Side-chain swaps in a minibinder for FliW

The target is the flagellar assembly factor FliW from Nitrospirales.

Target sequence: MVRSEHMMTIQTGRFGEIEVSEKTLLMFPSGLVGFPAVQEFVVLDVAEDCQYQWFQAIKEPDLAFVIIDIHLLDKNFQAEVSDEGLAELEITPSDPVLILAVVTIPAGEPDQATANLRAPLVVNLRTRKGKQLILHESIPLRFPLMRDEETAQQVAVIENETASV

Starting binder: SLTPEEKEQIEIATLEFMRVVREHRRNGDSKEITKNRLIRVYRNFLKAQKKYSSEEEFEEFKKVLKATLFAFAKGLGIDVEVD

This is the structural model for those sequences.
């Protein structure tokens, strides 16, 4: 079953001009940390079945972040949202809430990639409103995506093979 | 060489290959299951990139992505063959 859907055109530095559904628009009334005036975002796929997505600003073509659902990293993760945050996002107990971490991938060093669990993006999927929180210092800013030495070893093998020209 | 955007895609694909390897070792998945998951990552990233790359850029991206796939498969003792 397909509901009537309105499309909008956005500019992106990475993909040029693309069309997105208005249903995918996310409003961050307080913006992001460091970008308080940037309030409108969409989530774009990286690839089919990929755990990572692009968090793309609608009005800033060059402003996008790699994100991942925090529950893929820590199934028991809980973000404490203040009463003001609950009101701003209009969260009720039955609302579907998505908690996203911004991922940093150092250039040429994907084995050093981290997720920021301390400053998650919390989104109420019913209202499409979101907020970036700042959580307690006990929660990691740079949570490693790679924990296995063997995986890091395989990345080194790739670098050696490609470096030989 | 790859465009900056293609390099970013290769890095994200590398994270996905790493995840498949981690799950293989953690869960004790058969080599057959893991082979299919590695190939699926490869195919999905080719599909995603084809939309945005020129023919010449795409062929370079495919070459690098294939080499990346082979390196991860080789590390697990898995033989793969893709176009």
């Amino acid at each position: 079953m397909v509901r009537s859907e309105h499309m909008m055109t956005i500019q992106t530095g990475r993909f040029g001009e693309i069309e997105v559904s208005e249903k995918t628009l996310l409003m961050f009334p307080s913006g992001l940390v460091g970008f308080p005036a940037v309030q409108e975002f969409v989530v774009l796929d990286v690839a089919e079945d990929c755990q990572y997505q692009w968090f793309q600003a609608i009005k800033e073509p060059d402003l996008a972040f790699v994100i991942i659902d925090i529950h893929l990293l820590d199934k028991n993760f809980q973000a404490e949202v203040s009463d003001e945050g609950l009101a701003e996002l209009e969260i009720t107990p039955s609302d579907p809430v998505l908690i996203l971490a911004v991922v940093t991938i150092p250039a040429g060093e994907p084995d050093q990639a981290t997720a920021n669990l301390r400053a998650p993006l919390v989104v109420n999927l019913r209202t499409r409103k979101g907020k970036q929180l700042i959580l307690h210092e006990s929660i990691p800013l740079r949570f490693p995506l790679m924990r296995d030495e063997e995986t890091a070893q395989q990345v080194a093998v790739i670098e050696n093979e490609t470096a030989s020209v | 060489s790859l465009t900056p955007e293609e390099k970013e895609q290769i890095e994200i694909a590398t994270l996905e290959f790493m995840r498949v390897v981690r799950e293989h070792r953690r869960n004790g998945d058969s080599k057959e299951i893991t082979k299919n998951r590695l190939i699926r990552v490869y195919r999905n990233f080719l599909k995603a990139q084809k939309k945005y790359s020129s023919e010449e850029e795409f062929e370079e991206f495919k070459k690098v992505l294939k080499a990346t796939l082979f390196a991860f498969a080789k590390g697990l003792g898995i033989d793969v063959e893709v176009d």

However plausible they seem, all structures and binding effects here are computed, not measured.

1. Is the Y52F mutant a better binder than the starting design? Prediction: no, they are on par. In the binder's second helix, Tyr52 rests against the target's Phe15, and phenylalanine does the same. The ring appears sufficient without the hydroxyl. The starting design remains the running best.

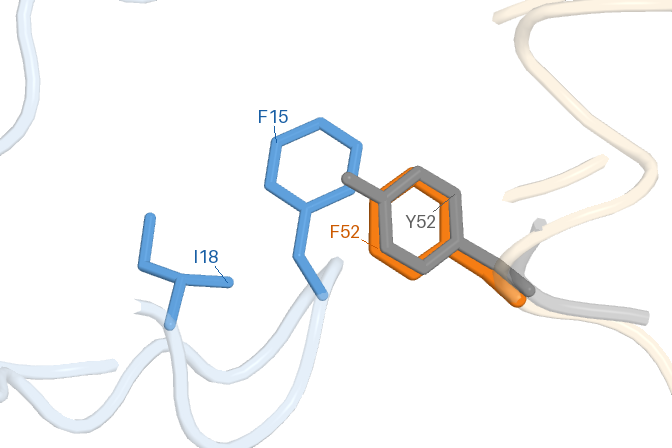
The Y52F swap near target Phe15 and Ile18, with the old side chain gray, the new one orange and target residues blue. Only one of the repeated predictions is pictured each time, with dashes for its possible hydrogen bonds; the text counts only contacts that most of the models share.

2. Were the binder to carry E11R, how would it fare against the running best? Prediction: far worse. Glu11, in the binder's first helix, lies against target Ile105 and hydrogen-bonds to the backbone of Gly108. The mutant cannot be placed reliably on the target. A long, positive side chain probably suits this loop poorly, and the swap is dropped.

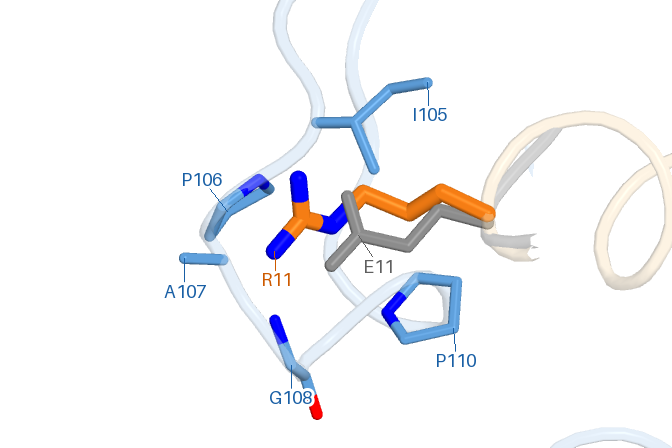
The E11R mutant laid onto the earlier pose, beside target Ile105, Gly108 and Pro110.

3. Is binding better after N44K? Prediction: no, it is far worse. Asn44, in the binder's second helix, touches target Glu48 and hydrogen-bonds to its backbone. Lysine might seem a natural partner for that acidic loop, yet no dependable binding arrangement emerges. The short amide's fit to the backbone may matter more than opposite charge. Asn44 stays.

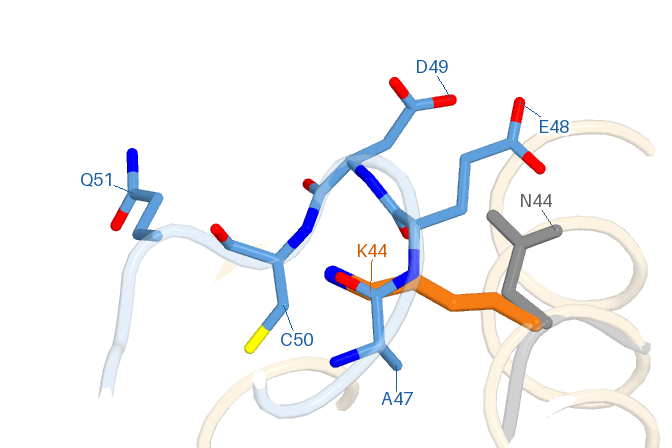
The N44K mutant laid onto the earlier pose, near target Ala47, Glu48 and Asp49.

4. Is R22F a help, a hindrance or neither? Prediction: a large hindrance. Arg22, in the binder's first helix, hydrogen-bonds to the backbone of target Leu145 and lies alongside Arg147. The mutant binder sits differently, with Phe22 against target Gln51. Replacing a flexible polar side chain with a rigid ring may unsettle the original arrangement. Arg22 is retained.

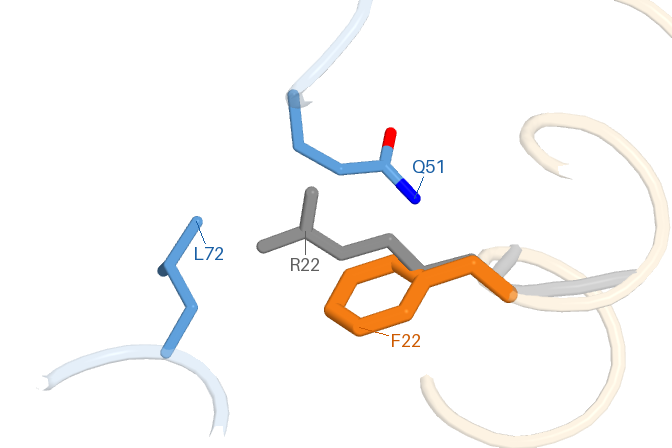
The R22F swap near target Gln51 and Leu72, with the old binder laid onto the new pose.

5. Does the M18Y mutant bind better than the running best? Prediction: yes, it is the better binder. Met18, in the binder's first helix, contacts target Pro110, Asp111 and Met146. Tyrosine keeps the Met146 contact, gives up the others and hydrogen-bonds to the backbone of Arg147. Nearby, binder Glu11 gains contact with target Pro110 as Leu15 loses it, and Arg22 loses its hydrogen bond to target Leu145. Tyrosine plausibly succeeds by pairing a nonpolar ring with a polar tip. This mutant becomes the running best.

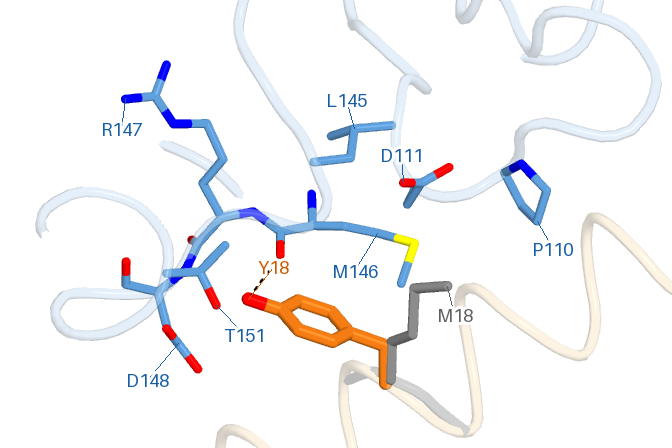
The M18Y swap among target Pro110, Asp111, Met146 and Arg147.

6. How would a binder carrying both I12M and N44Y fare? Prediction: far worse than the running best. Binder Ile12, in the first helix, nestles among target Val46, Tyr52 and Trp54, and methionine trades the Tyr52 contact for Val66. Binder Tyr44 touches target Glu48 and Asp49 but lacks asparagine's backbone hydrogen bond. Binder Glu11 also loses touch with target Pro110. The missing hydrogen bond would fit the N44K result, but either swap could be responsible, and neither is kept.

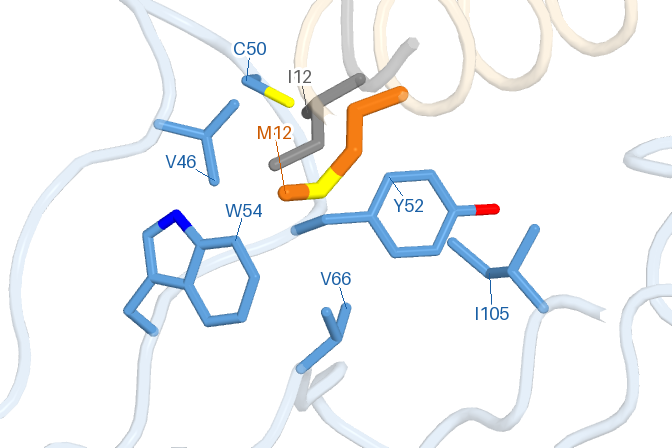
The I12M swap among target Val46, Tyr52, Trp54 and Val66.

7. Does A67P improve binding? Prediction: no, it is about unchanged. Position 67, in the binder's third helix, makes no lasting contact with the target as either alanine or proline. Proline often disrupts helices, but any disturbance here seems to spare the interface. Ala67 stays.

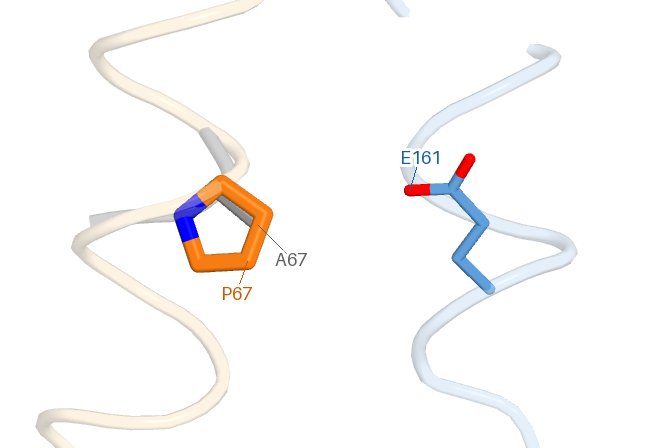
The A67P swap near target Glu161, with the old binder laid onto the new pose.

8. What is the verdict on F45S? Prediction: a hindrance. Phe45, in the binder's second helix, covers target Val46, Ala47 and Cys50, whereas serine only grazes Ala47. A small polar side chain probably leaves this nonpolar patch poorly covered. The swap is set aside.

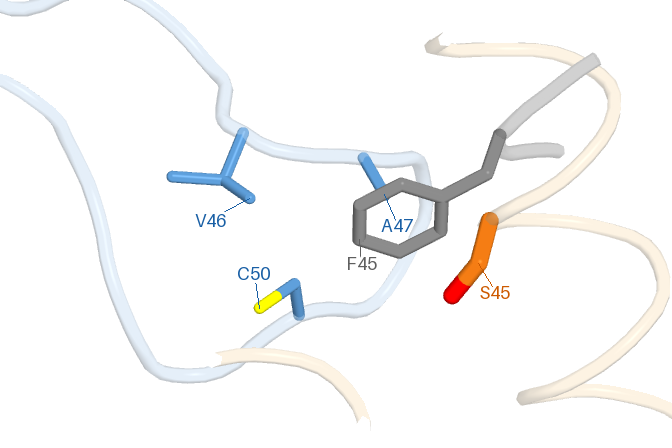
The F45S swap beside target Val46, Ala47 and Cys50.

9. Is the F45Y mutant a better binder than the running best? Prediction: no, it is a far poorer one. Tyrosine meets the same target residues as phenylalanine, Val46, Ala47 and Cys50, so the contacts do not explain the loss. One possibility, consistent with serine, is that a hydroxyl is costly in this nonpolar setting. Phe45 remains.

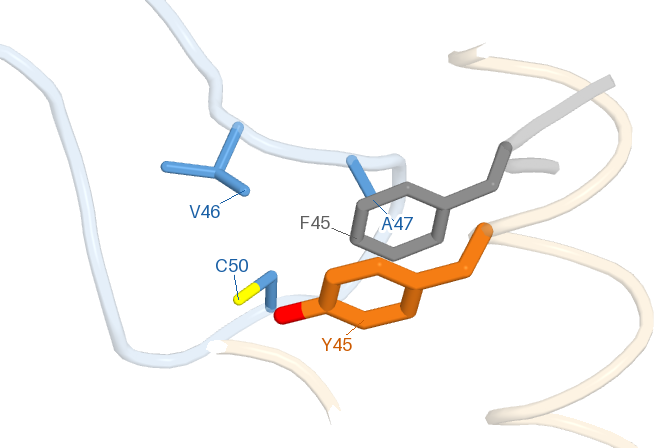
The F45Y swap beside target Val46, Ala47 and Cys50.

10. Were the binder to carry R40P, how would it compare? Prediction: far worse than the running best. Binder Arg40 forms salt bridges with target Glu48 and Asp49 in the starting design, but only brushes Asp49 in the running best. Proline makes no sustained contact. So small a loss hardly explains the outcome, and proline may instead distort the second helix, which carries Asn44 and Phe45. The swap is dropped.

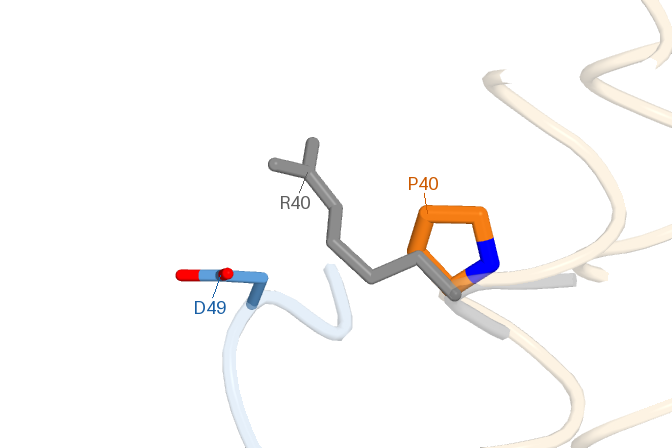
The R40P swap near target Asp49.

11. Is binding better after E11R, now that the binder carries Tyr18? Prediction: no, it is far worse. Binder Glu11 here touches target Ile105 and Pro110 and hydrogen-bonds to the Gly108 backbone. With arginine, the binder again finds no trustworthy position. The repeat suggests a local mismatch in size or charge, and Glu11 stays.

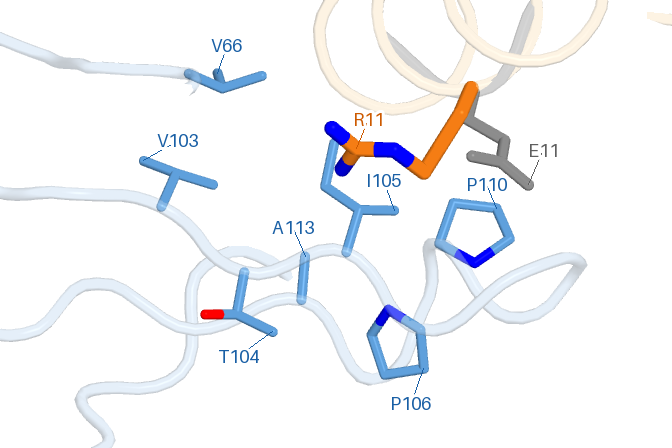
The E11R mutant laid onto the earlier pose, near target Ile105, Pro106, Pro110 and Ala113.

12. Does E5D help, hinder or neither? Prediction: neither, really. Glu5, early in the binder's first helix, leans on target Arg14. The shorter aspartate keeps that contact and adds a salt bridge, perhaps one too exposed to water to contribute much. The running best is unchanged.

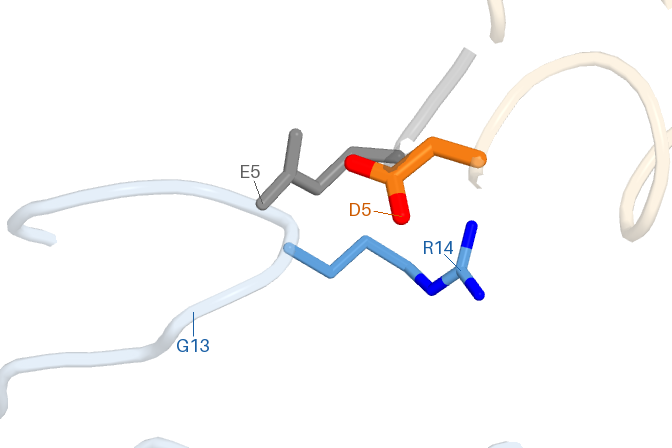
The E5D swap beside target Gly13 and Arg14.

13. Is the mutant with Q9M and E11D a better binder than the running best? Prediction: yes, it is. Both swaps lie in the binder's first helix. Gln9 hydrogen-bonds to the backbone of target Val46, while methionine makes a packing contact that suits this nonpolar residue. Asp11 preserves glutamate's contacts with target Ile105 and Pro110 and its hydrogen bond to Gly108. Binder Leu15 also regains target Pro110. Closer nonpolar packing may explain the gain, but neither swap can be credited alone. Both join Tyr18 in the new running best.

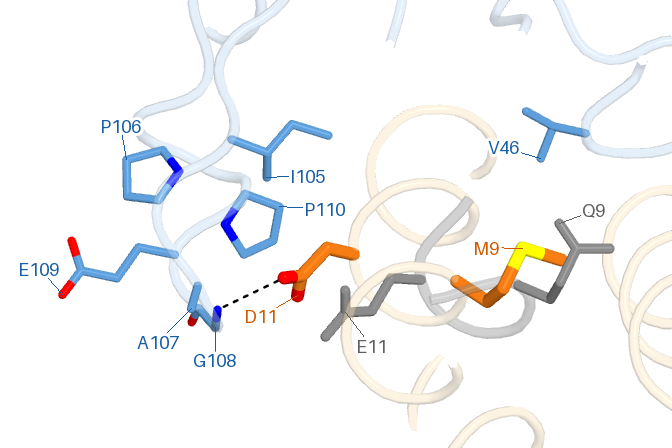
The E11D and Q9M swaps near target Val46, Ile105, Gly108 and Pro110.

14. How would the binder fare with I12L and Y18I together? Prediction: worse than the running best. Binder Leu12 keeps isoleucine's contacts with target Val46, Tyr52 and Trp54 and adds Ile105. Binder Ile18 still touches target Met146 but loses tyrosine's hydrogen bond to Arg147. Binder Arg22 recovers its hydrogen bond to target Leu145, though close to the like-charged Arg147, and Lys63 reaches target Val165. Meanwhile, binder Leu15 leaves target Leu145, and Lys47 loses its salt bridge to target Glu48. Losing tyrosine is a plausible cause, but the effects cannot be separated. Neither swap is kept.

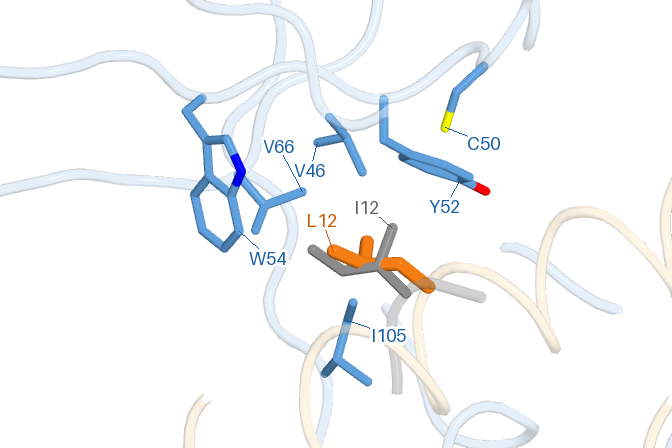
The I12L swap among target Val46, Tyr52, Trp54 and Ile105.

15. Is binding better after G75A? Prediction: no, it is about the same. Gly75, in the binder's third helix, has no persistent target contact, and alanine just skims target Gln154. Binder Tyr18 gains contact and a backbone hydrogen bond with target Asp148, and Val21 meets target Thr151, but Lys47 loses its salt bridge to target Glu48. These changes may offset one another. Gly75 stays.

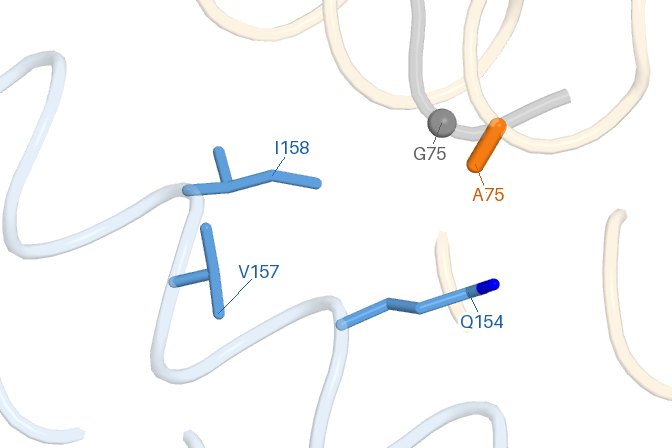
The G75A swap near target Gln154, Val157 and Ile158.

The best design overall is mutant 13, carrying Q9M, E11D and M18Y. It is predicted to bind far better than the starting design, and its interface is modelled with confidence.

Final binder: SLTPEEKEMIDIATLEFYRVVREHRRNGDSKEITKNRLIRVYRNFLKAQKKYSSEEEFEEFKKVLKATLFAFAKGLGIDVEVD

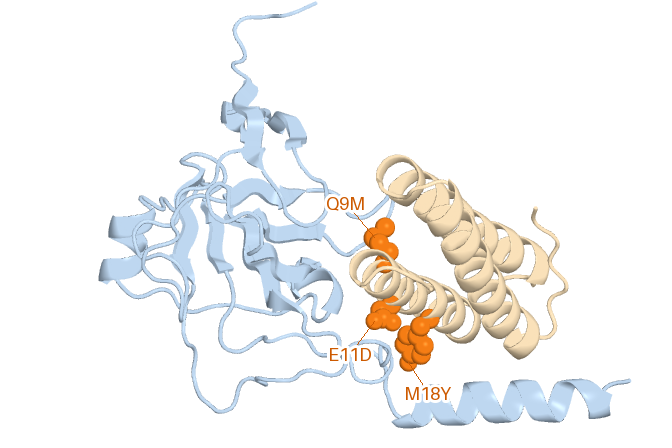
The final complex, with the target pale blue, the binder pale orange and side chains that differ from the start as orange spheres.

Against FliW, the predictions favor nonpolar packing bordered by hydrogen bonds to the target's loop backbones. On the binder's first helix, Met9, Ile12 and Leu15 together cover target Val46, Tyr52, Trp54, Ile105 and Pro110. Position 11 suits an acidic residue that bonds to target Gly108, and position 18 suits tyrosine, which reaches target Met146 and the Arg147 backbone. On the second helix, the predictions favor Asn44 at the target's Glu48 backbone and Phe45 over target Val46, Ala47 and Cys50. Around these, binder Glu8, Arg26, Arg40 and Lys47 form salt bridges with target Arg14, Glu150, Asp49 and Glu48, respectively, although their individual worth is not isolated.

The predictions argue against arginine at binder position 11, phenylalanine at 22, proline at 40, lysine at 44, and serine or tyrosine at 45. The swaps tried at binder positions 5, 52, 67 and 75 make little predicted difference.